User: How does an antibody grip a surface crowded with acidic and basic side chains, where water competes for every polar contact and only scattered hydrophobic groups offer an alternative? That is the problem at this site on a bacterial SnoaL-like domain-containing protein.

Target sequence: MPRVTRERLQEFEDFLASYNKCWYEKDLSELRKIHANDGDIIYFDNHKDCDSFDIDDHLKKVKHFFETGNIVNLLYENMIVYENNNSACIIVTLRYSDKPKPGVRSTYYLEKEEMSWRIRHIHYSFDPNED

Starting antibody Fv: VH: EVQLVESGGGLVQPGGSLRLSCAASGFDISGYLMHWVRQAPGKGLEWVAYIDSNTGRTSYADSVKGRFTISADTSKNTAYLQMNSLRAEDTAVYYCARFLSWFAPAFGYWGQGTLVTVSS VL: DIQMTQSPSSLSASVGDRVTITCRASQSISSRLAWYQQKPGKAPKLLIYSADILRSGVPSRFSGSRSGTDFTLTISSLQPEDFATYYCQQGDSAPLTFGQGTKVEIK

Folding the sequences together gives this model.
């Protein structure tokens, strides 16, 4: 899969901004809609016991977090995107604005569905080289 | 600069055929859905079809299914609308349009339109 | 198919007035709603996308809002150049559908 151009990269930056907006606004309906329609998603979280293997389980955890957790702005840096005809892989460092280290090495795997890109898989891991 | 230029409109009799072209510049059509939207004189906007030239996926409004075919030639950076079995109600200005992005399904870019008149 | 019910079909207003146009979707479309301005003989021009995001270069007197399946376009202080027809459009699913339009006339 070739890397995308700088111009095309902006569209994927806008995607992540839109995804972050869903969290900031606690918009569960939009969160569901930006994932694969069949709900067969895999989410590997950077925190213990927060993995999910379908959209309904994932959204239950997100709903609980919206009720009990603290939403902070997410910062994205060093984005690289690989794109083919039907899929895209976003690779980026994610940082919490209130505690930016350690960074979170992040992968978003997207598939085309109808008129949009949809999330099939997310993988987050804390960078082991940062404190 | 993104530009879309339609051509191929004209006067045609009912039952006739016409092929519209949409020449794109400033972007590769392989990266975006290409749409046709039409507007009958004095009426509102009606979406007609889209194509994803990378996958070959298409979608059509019920009013044109079986009669119209959307296609693309990525080497010419051009989308097409083949219109067969034309009816008086197909009389409209036909616009080629593109979304702002795959993540903003709103028509940010439009051509000037080409008039198709179906009259006996 | 998703129906977009737009109101009013026309209105007359004076320069400086606050103008409000509404659209209702027949089912949830999330925030996948766009607003367009169209002048006679011209292609539509995108004003607002994602329900409330102003397109670059569009004057700040235009704004959009969402409440459930109800969407509103507001012109805070109508200008002579705002004489046009306005359309909403849902981008949630094909077939893409537009409201029937609102003609805004300057008195």
């Amino acid at each position: 899969m070739p890397r995308v151009t700088r111009e095309r990269l902006q569209e994927f930056e806008d995607f992540l901004a839109s995804y972050n907006k869903c969290w900031y606004e606690k918009d569960l309906s939009e969160l569901r809609k930006i994932h694969a329609n069949d709900g067969d998603i895999i989410y590997f979280d950077n925190h213990k016991d927060c993995d999910s293997f379908d959209i309904d389980d994932h959204l239950k955890k997100v709903k609980h977090f919206f009720e009990t957790g603290n939403i902070v702005n997410l910062l994205y840096e060093n984005m690289i995107v690989y794109e083919n005809n039907n899929s895209a892989c976003i690779i980026v460092t994610l940082r919490y604005s209130d505690k930016p280290k350690p960074g979170v090495r992040s992968t978003y795997y997207l598939e085309k569905e109808e008129m949009s890109w949809r999330i099939r898989h997310i993988h987050y891991s804390f960078d082991p080289n940062e404190d | 600069e993104v530009q879309l230029v339609e051509s191929g409109g004209g006067l045609v009799q009912p039952g006739g055929s016409l092929r519209l072209s949409c020449a794109a510049s400033g972007f590769d059509i392989s990266g975006y859905l290409m749409h046709w939207v039409r507007q009958a004189p004095g009426k509102g906007l009606e979406w007609v079809a889209y194509i994803d030239s990378n996958t070959g996926r298409t979608s059509y409004a019920d009013s044109v299914k079986g009669r119209f075919t959307i296609s693309a030639d990525t080497s010419k950076n051009t989308a097409y609308l083949q219109m067969n079995s034309l009816r008086a109600e197909d009389t409209a200005v036909y616009y080629c349009a593109r979304f702002l992005s795959w993540f903003a399904p709103a028509f940010g870019y439009w051509g000037q339109g080409t008039l198709v008149t179906v009259s006996s | 198919d998703i129906q977009m019910t737009q109101s009013p079909s026309s209105l007359s207003a004076s320069v400086g007035d606050r103008v409000t146009i509404t659209c209702r979707a027949s089912q949830s479309i999330s925030s996948r709603l766009a607003w367009y301005q169209q002048k006679p003989g011209k292609a539509p021009k995108l004003l607002i996308y994602s329900a409330d995001i102003l397109r670059s270069g569009v004057p700040s007197r235009f704004s959009g809002s969402r409440s459930g399946t109800d969407f509103t376009l507001t012109i805070s202080s109508l200008q002579p150049e705002d004489f046009a027809t306005y359309y909403c459009q849902q981008g949630d699913s094909a077939p893409l559908t537009f409201g029937q339009g609102t003609k805004v006339e300057i008195k």

Advisor: All structures and binding outcomes here are computed, and no experiment supports them. Numbering runs sequentially along each chain. Antibody residues carry HC for heavy chain or LC for light chain, and unlabelled residues are the target's. Each trial is compared with the parent, the best design so far.

User: The first trial changes HC glycine 26 to arginine, HC tyrosine 32 to arginine and LC leucine 96 to tryptophan. Does that reduce affinity?

Advisor: Yes, predicted affinity falls sharply. In the parent, HC Tyr32 hydrogen-bonds to Glu11, LC Leu96 packs against Met115, and HC Gly26 has no lasting contact. The variant finds no reliable binding position, so no single substitution can be blamed.

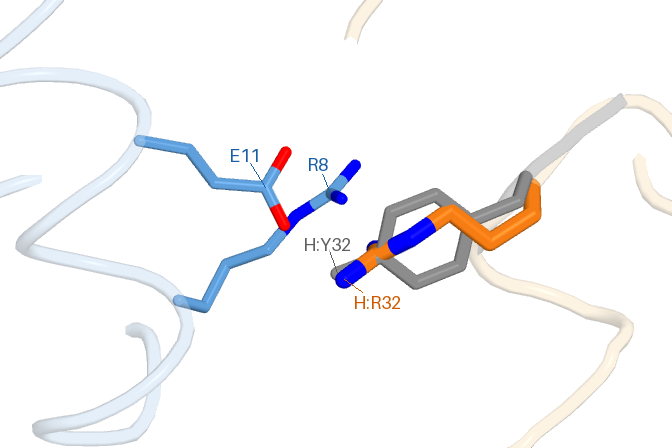
HC tyrosine 32 to arginine, overlaid on the parent's pose near Arg8 and Glu11, with the old side chain gray, the new orange and target residues blue. The close-ups each come from a single predicted structure, whose polar contacts are dashed; the discussion ignores those that don't recur across predictions.

User: Does LC aspartate 52 to tryptophan weaken the interaction?

Advisor: Yes, the modelled interaction weakens. LC Asp52 forms a salt bridge with Lys21, whereas tryptophan only rests against it. Despite new hydrogen bonds elsewhere, the lysine seems better served by an opposite charge.

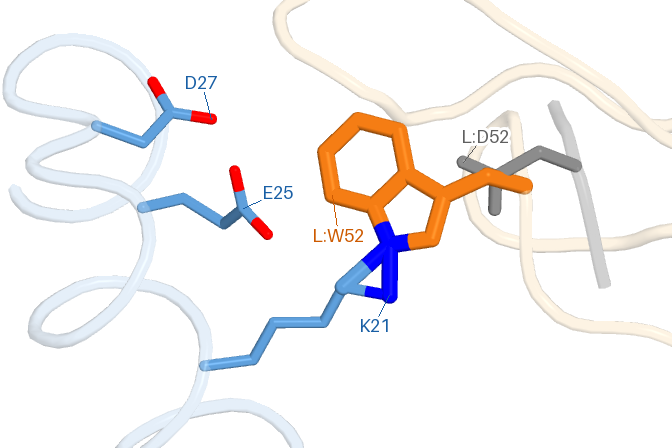
LC aspartate 52 to tryptophan, with Lys21, Glu25 and Asp27.

User: What does HC arginine 57 to histidine do to affinity?

Advisor: Predicted affinity stays about the same, so the parent stands. The arginine only grazes Asn86, Lys112 and Glu114, and histidine still brushes Glu114, so there is probably little to lose.

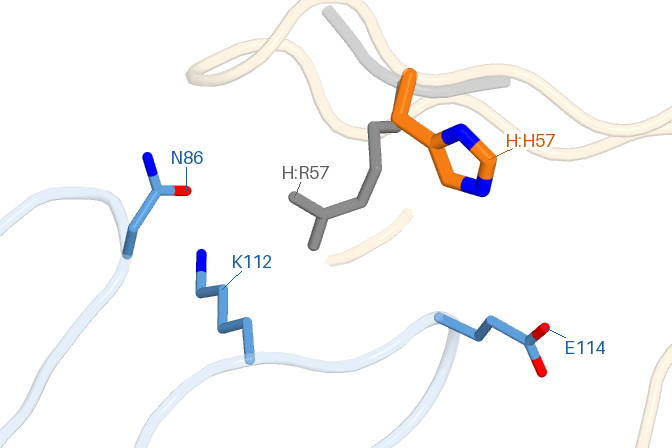
HC arginine 57 to histidine, with Asn86, Lys112 and Glu114.

User: Does HC phenylalanine 99 to serine reduce affinity?

Advisor: Yes, computed affinity drops steeply, and no dependable pose emerges. HC Phe99 joins HC Leu33, HC Tyr50, HC Trp102 and LC Leu96 around Met115, which projects from a target loop. A small polar serine presumably leaves a gap in that hydrophobic pocket.

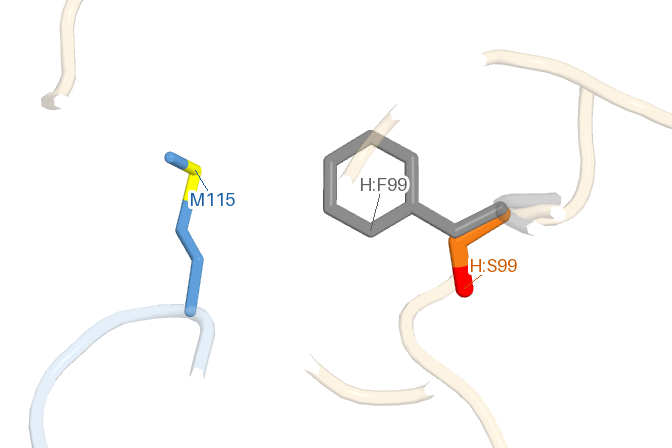
HC phenylalanine 99 to serine, overlaid on the parent's pose beside Met115.

User: Does LC isoleucine 53 to threonine weaken the interaction?

Advisor: No, the predicted interaction tightens, and this variant becomes the parent. Neither residue touches the target consistently, so the contacts do not explain the gain.

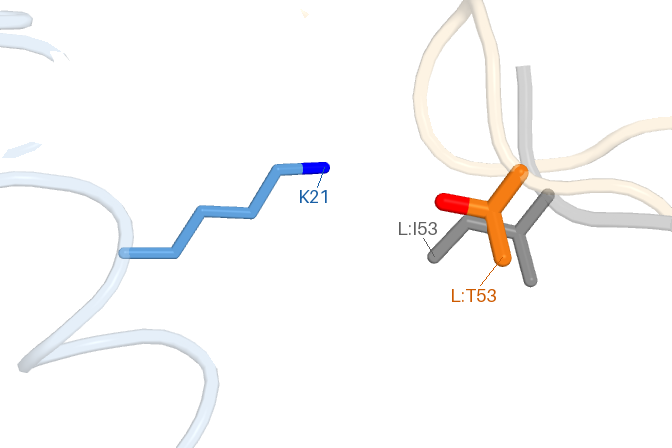
LC isoleucine 53 to threonine, with Lys21.

User: How does HC glycine 31 to tryptophan affect affinity?

Advisor: It lowers predicted affinity. The glycine backbone hydrogen-bonds to Arg8, while the tryptophan lies against Glu83, Asn84 and Asn85 and bonds through its backbone to Lys112. HC Asp52 loses its salt bridge to Lys112, and HC Tyr32 its packing on Glu11. The added bulk appears to rearrange the interface at a cost the new contacts cannot repay.

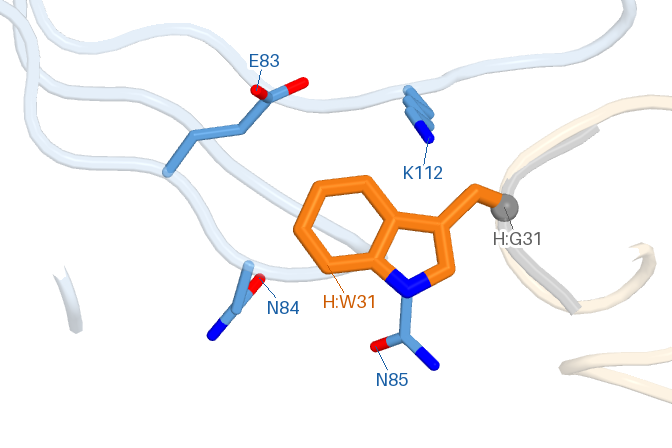
HC glycine 31 to tryptophan, with the parent overlaid on the new pose near Glu83, Asn84, Asn85 and Lys112.

User: Do HC tyrosine 50 to aspartate, LC isoleucine 29 to valine and LC arginine 32 to histidine together reduce affinity?

Advisor: Yes, the predicted loss is large, with no trustworthy pose. In the parent, HC Tyr50 packs against Met115, LC Arg32 pairs with Glu30, and LC Ile29 just brushes Lys33. Putting a charge beside methionine or giving up the salt bridge could each hurt, but this trial cannot separate them.

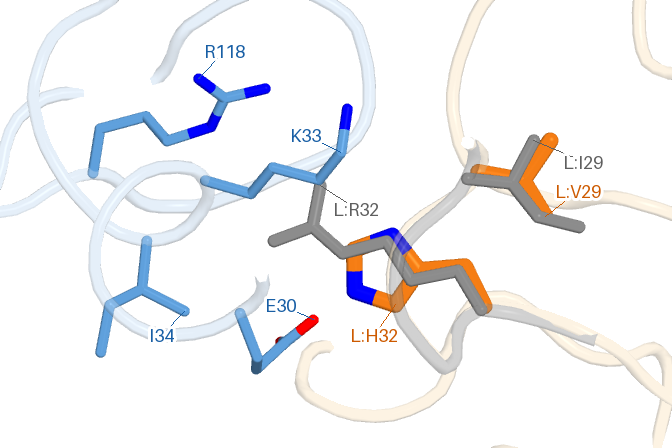
LC arginine 32 to histidine and LC isoleucine 29 to valine, overlaid on the parent's pose near Glu30, Lys33, Ile34 and Arg118.

User: Does HC asparagine 54 to aspartate weaken the interaction?

Advisor: No, the modelled interaction strengthens, making this the new parent. Aspartate keeps the packing against Asn85, adds a backbone hydrogen bond with it and forms a salt bridge to Lys112. In this parent, those gains may outweigh repulsion from nearby Glu83.

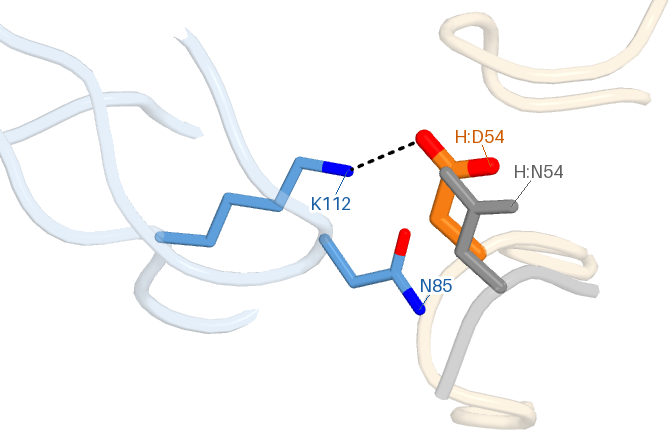
HC asparagine 54 to aspartate, with Asn85 and Lys112.

User: What do HC serine 53 to threonine, HC serine 101 to glycine and HC phenylalanine 107 to leucine do to affinity?

Advisor: They raise predicted affinity greatly, and all three pass into the parent. HC positions 53 and 107 make no persistent target contact before or after, and HC position 101 only skims Glu11. The gains lie elsewhere: HC Trp102 forms a backbone-to-backbone hydrogen bond with Trp117, HC Arg57 bonds to the Glu114 backbone, and HC Thr55 packs against Asn85. The loops may settle better, though no substitution can take individual credit.

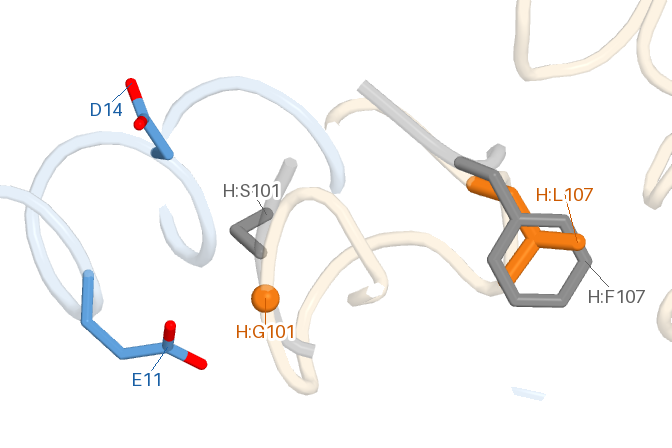
HC serine 101 to glycine and HC phenylalanine 107 to leucine, with Glu11 and Asp14.

User: Do HC threonine 55 to leucine, LC threonine 53 to arginine and LC serine 93 to tryptophan reduce affinity?

Advisor: Yes, predicted affinity falls a long way. HC Leu55 gives up the contact with Asn85, LC Arg53 presses against the similarly charged Lys21, and LC Trp93 only brushes Met115, as the serine does. HC Asp52 and HC Asp54 both lose their salt bridges to Lys112. That may matter, but which substitution causes it is unclear.

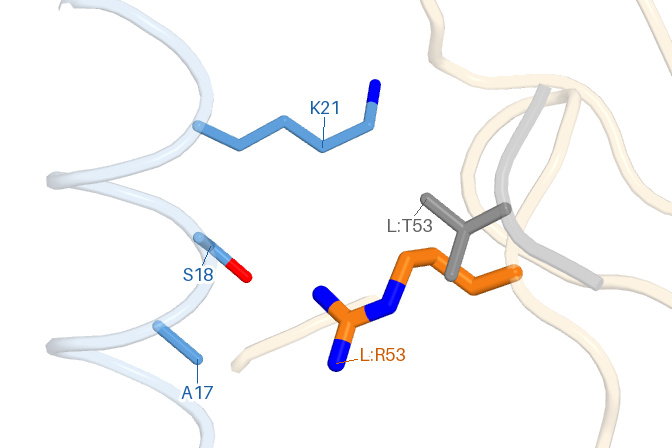
LC threonine 53 to arginine, with Ala17, Ser18 and Lys21.

User: Does HC tryptophan 102 to valine weaken the interaction?

Advisor: Yes, the computed interaction is far weaker. This CDR-H3 tryptophan spreads across Lys112, Met115, Ser116 and Trp117. Valine still touches Glu11 and Trp117 but loses the rest, including the backbone bond to Trp117. It is probably too small to cover this patch.

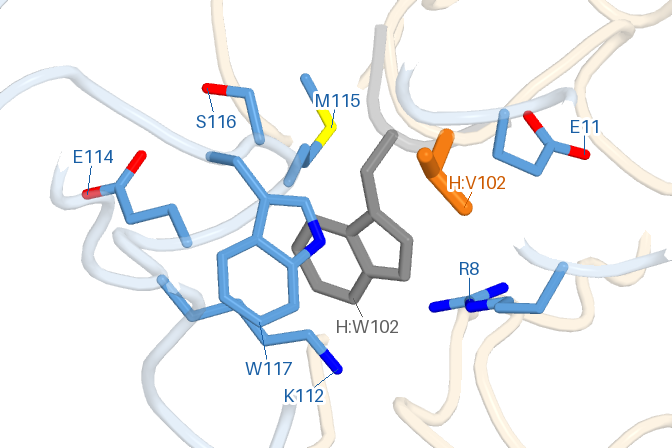
HC tryptophan 102 to valine, with Glu11, Lys112, Met115, Ser116 and Trp117.

User: What does LC serine 30 to arginine do to affinity?

Advisor: It cuts predicted affinity sharply. The serine fits against Ser29 and Lys33, hydrogen-bonding to the Ser29 backbone. Arginine loses that bond and, although it packs against Glu30 and Lys33, brings positive charge close to Lys33 and Arg118. Repulsion and crowding are both plausible causes.

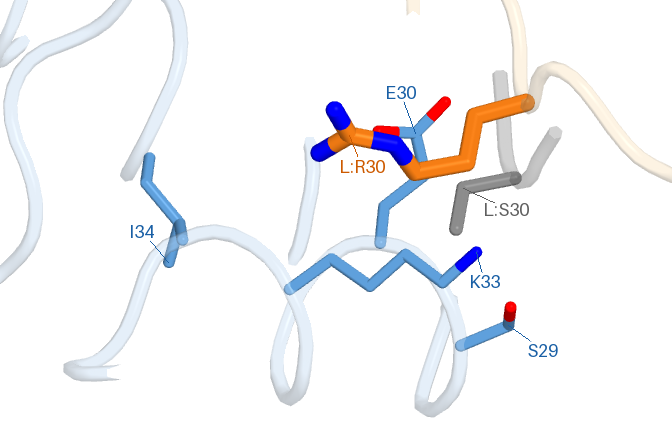
LC serine 30 to arginine, with Ser29, Glu30, Lys33 and Ile34.

User: Does LC arginine 32 to phenylalanine reduce affinity?

Advisor: Yes, by a wide margin in the prediction. Although close to Arg118, LC Arg32 forms a salt bridge with Glu30 and hydrogen-bonds to Ser116 and the Lys33 backbone. Phenylalanine retains only packing against Lys33. LC Arg66 picks up Glu30, but that apparently cannot replace the polar network.

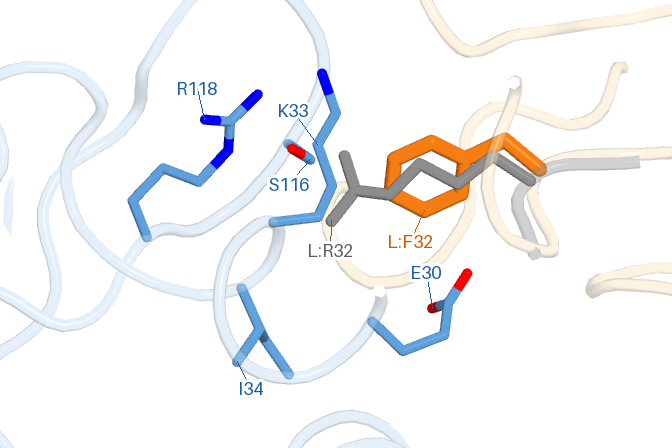
LC arginine 32 to phenylalanine, with Glu30, Lys33, Ser116 and Arg118.

User: Do HC aspartate 54 to tyrosine, HC threonine 55 to isoleucine and HC phenylalanine 99 to tyrosine weaken the interaction?

Advisor: Yes, the modelled interaction weakens greatly. HC Tyr54 lies against Asn84 and Asn85, without the aspartate's salt bridge or backbone bond. HC Ile55 still touches Asn85, and HC Tyr99 still touches Met115. The lost bonds, the added bulk or a hydroxyl in the hydrophobic pocket could each contribute.

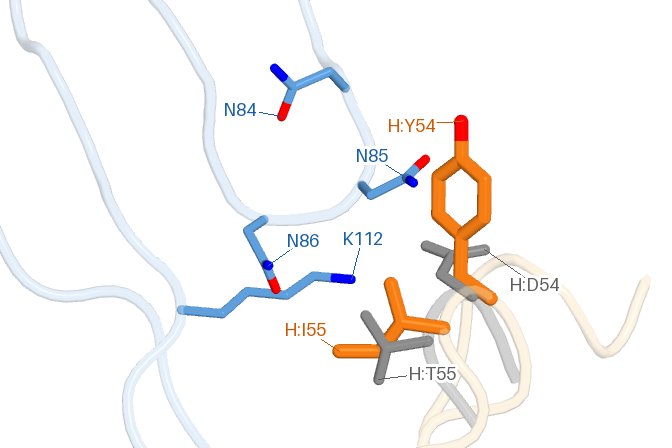
HC aspartate 54 to tyrosine and HC threonine 55 to isoleucine, with Asn84, Asn85, Asn86 and Lys112.

User: What does HC aspartate 54 to asparagine do to affinity?

Advisor: Predicted affinity hardly moves, and the parent keeps aspartate. Asparagine still packs against Asn85, but the backbone bond goes, as do the salt bridges from HC positions 52 and 54 to Lys112. Relief from Glu83 repulsion may compensate. The aspartate's earlier advantage seems to depend on context, and lost Lys112 pairing alone is unlikely to explain the large drops in other trials.

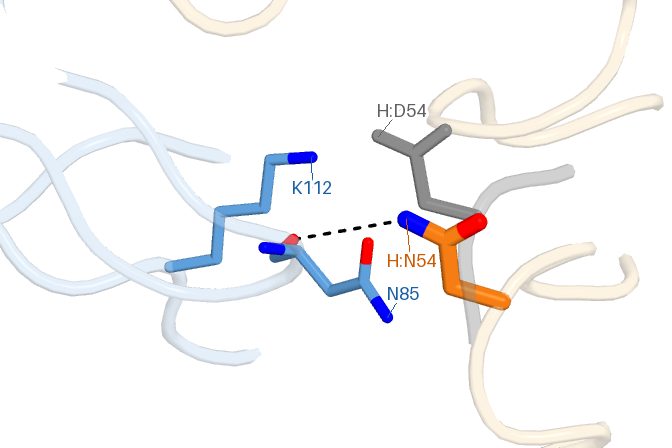
HC aspartate 54 to asparagine, with Asn85 and Lys112.

User: Does HC leucine 33 to threonine reduce affinity?

Advisor: Yes, computed affinity is much lower. Leucine packs against Met115, while the shorter, more polar threonine makes no lasting target contact. HC Arg57 also loses its bond to the Glu114 backbone, suggesting that an incomplete pocket loosens the hold on this loop.

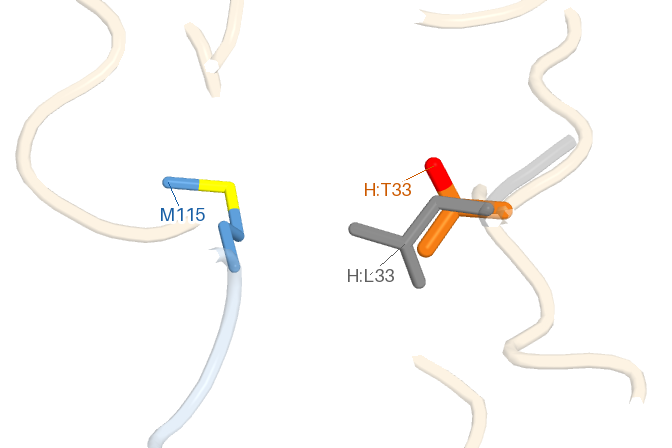
HC leucine 33 to threonine, with Met115.

User: Which design is best overall, and what does this target want?

Advisor: The best carries LC isoleucine 53 to threonine, HC asparagine 54 to aspartate, HC serine 53 to threonine, HC serine 101 to glycine and HC phenylalanine 107 to leucine. It is predicted to bind far better than the starting antibody, in a well-defined pose.

Final sequence: VH: EVQLVESGGGLVQPGGSLRLSCAASGFDISGYLMHWVRQAPGKGLEWVAYIDTDTGRTSYADSVKGRFTISADTSKNTAYLQMNSLRAEDTAVYYCARFLGWFAPALGYWGQGTLVTVSS VL: DIQMTQSPSSLSASVGDRVTITCRASQSISSRLAWYQQKPGKAPKLLIYSADTLRSGVPSRFSGSRSGTDFTLTISSLQPEDFATYYCQQGDSAPLTFGQGTKVEIK

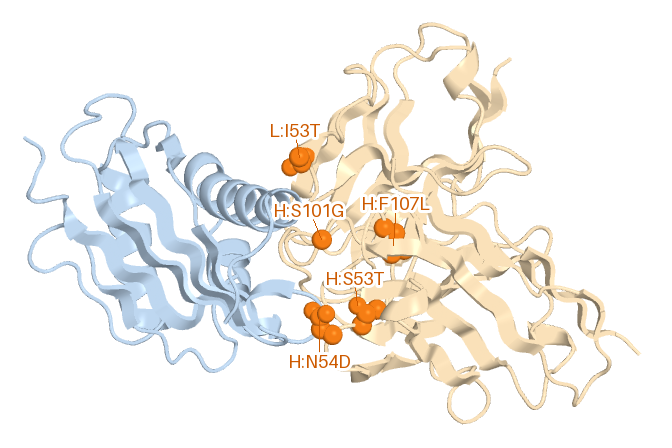
The whole final complex, with the target pale blue, the antibody pale orange and side chains that differ from the start as orange spheres.

The predictions favor a hydrophobic enclosure for Met115, with leucine at HC 33, phenylalanine at HC 99 and a broad tryptophan at HC 102 that also reaches Trp117. HC Tyr50 and LC Leu96 complete it, though neither is tested alone.

Around that core, they favor matched polar partners: arginine at LC 32 for Glu30, aspartate at LC 52 for Lys21, a small serine at LC 30 beside Ser29, and aspartate or asparagine at HC 54 beside Asn85. Further gains can come from positions with little direct contact.

They disfavor shrinking the side chains around Met115, adding bulk at HC 31, placing another positive charge by Lys33 and Arg118, and trading the light chain's salt bridges to Glu30 and Lys21 for aromatic packing.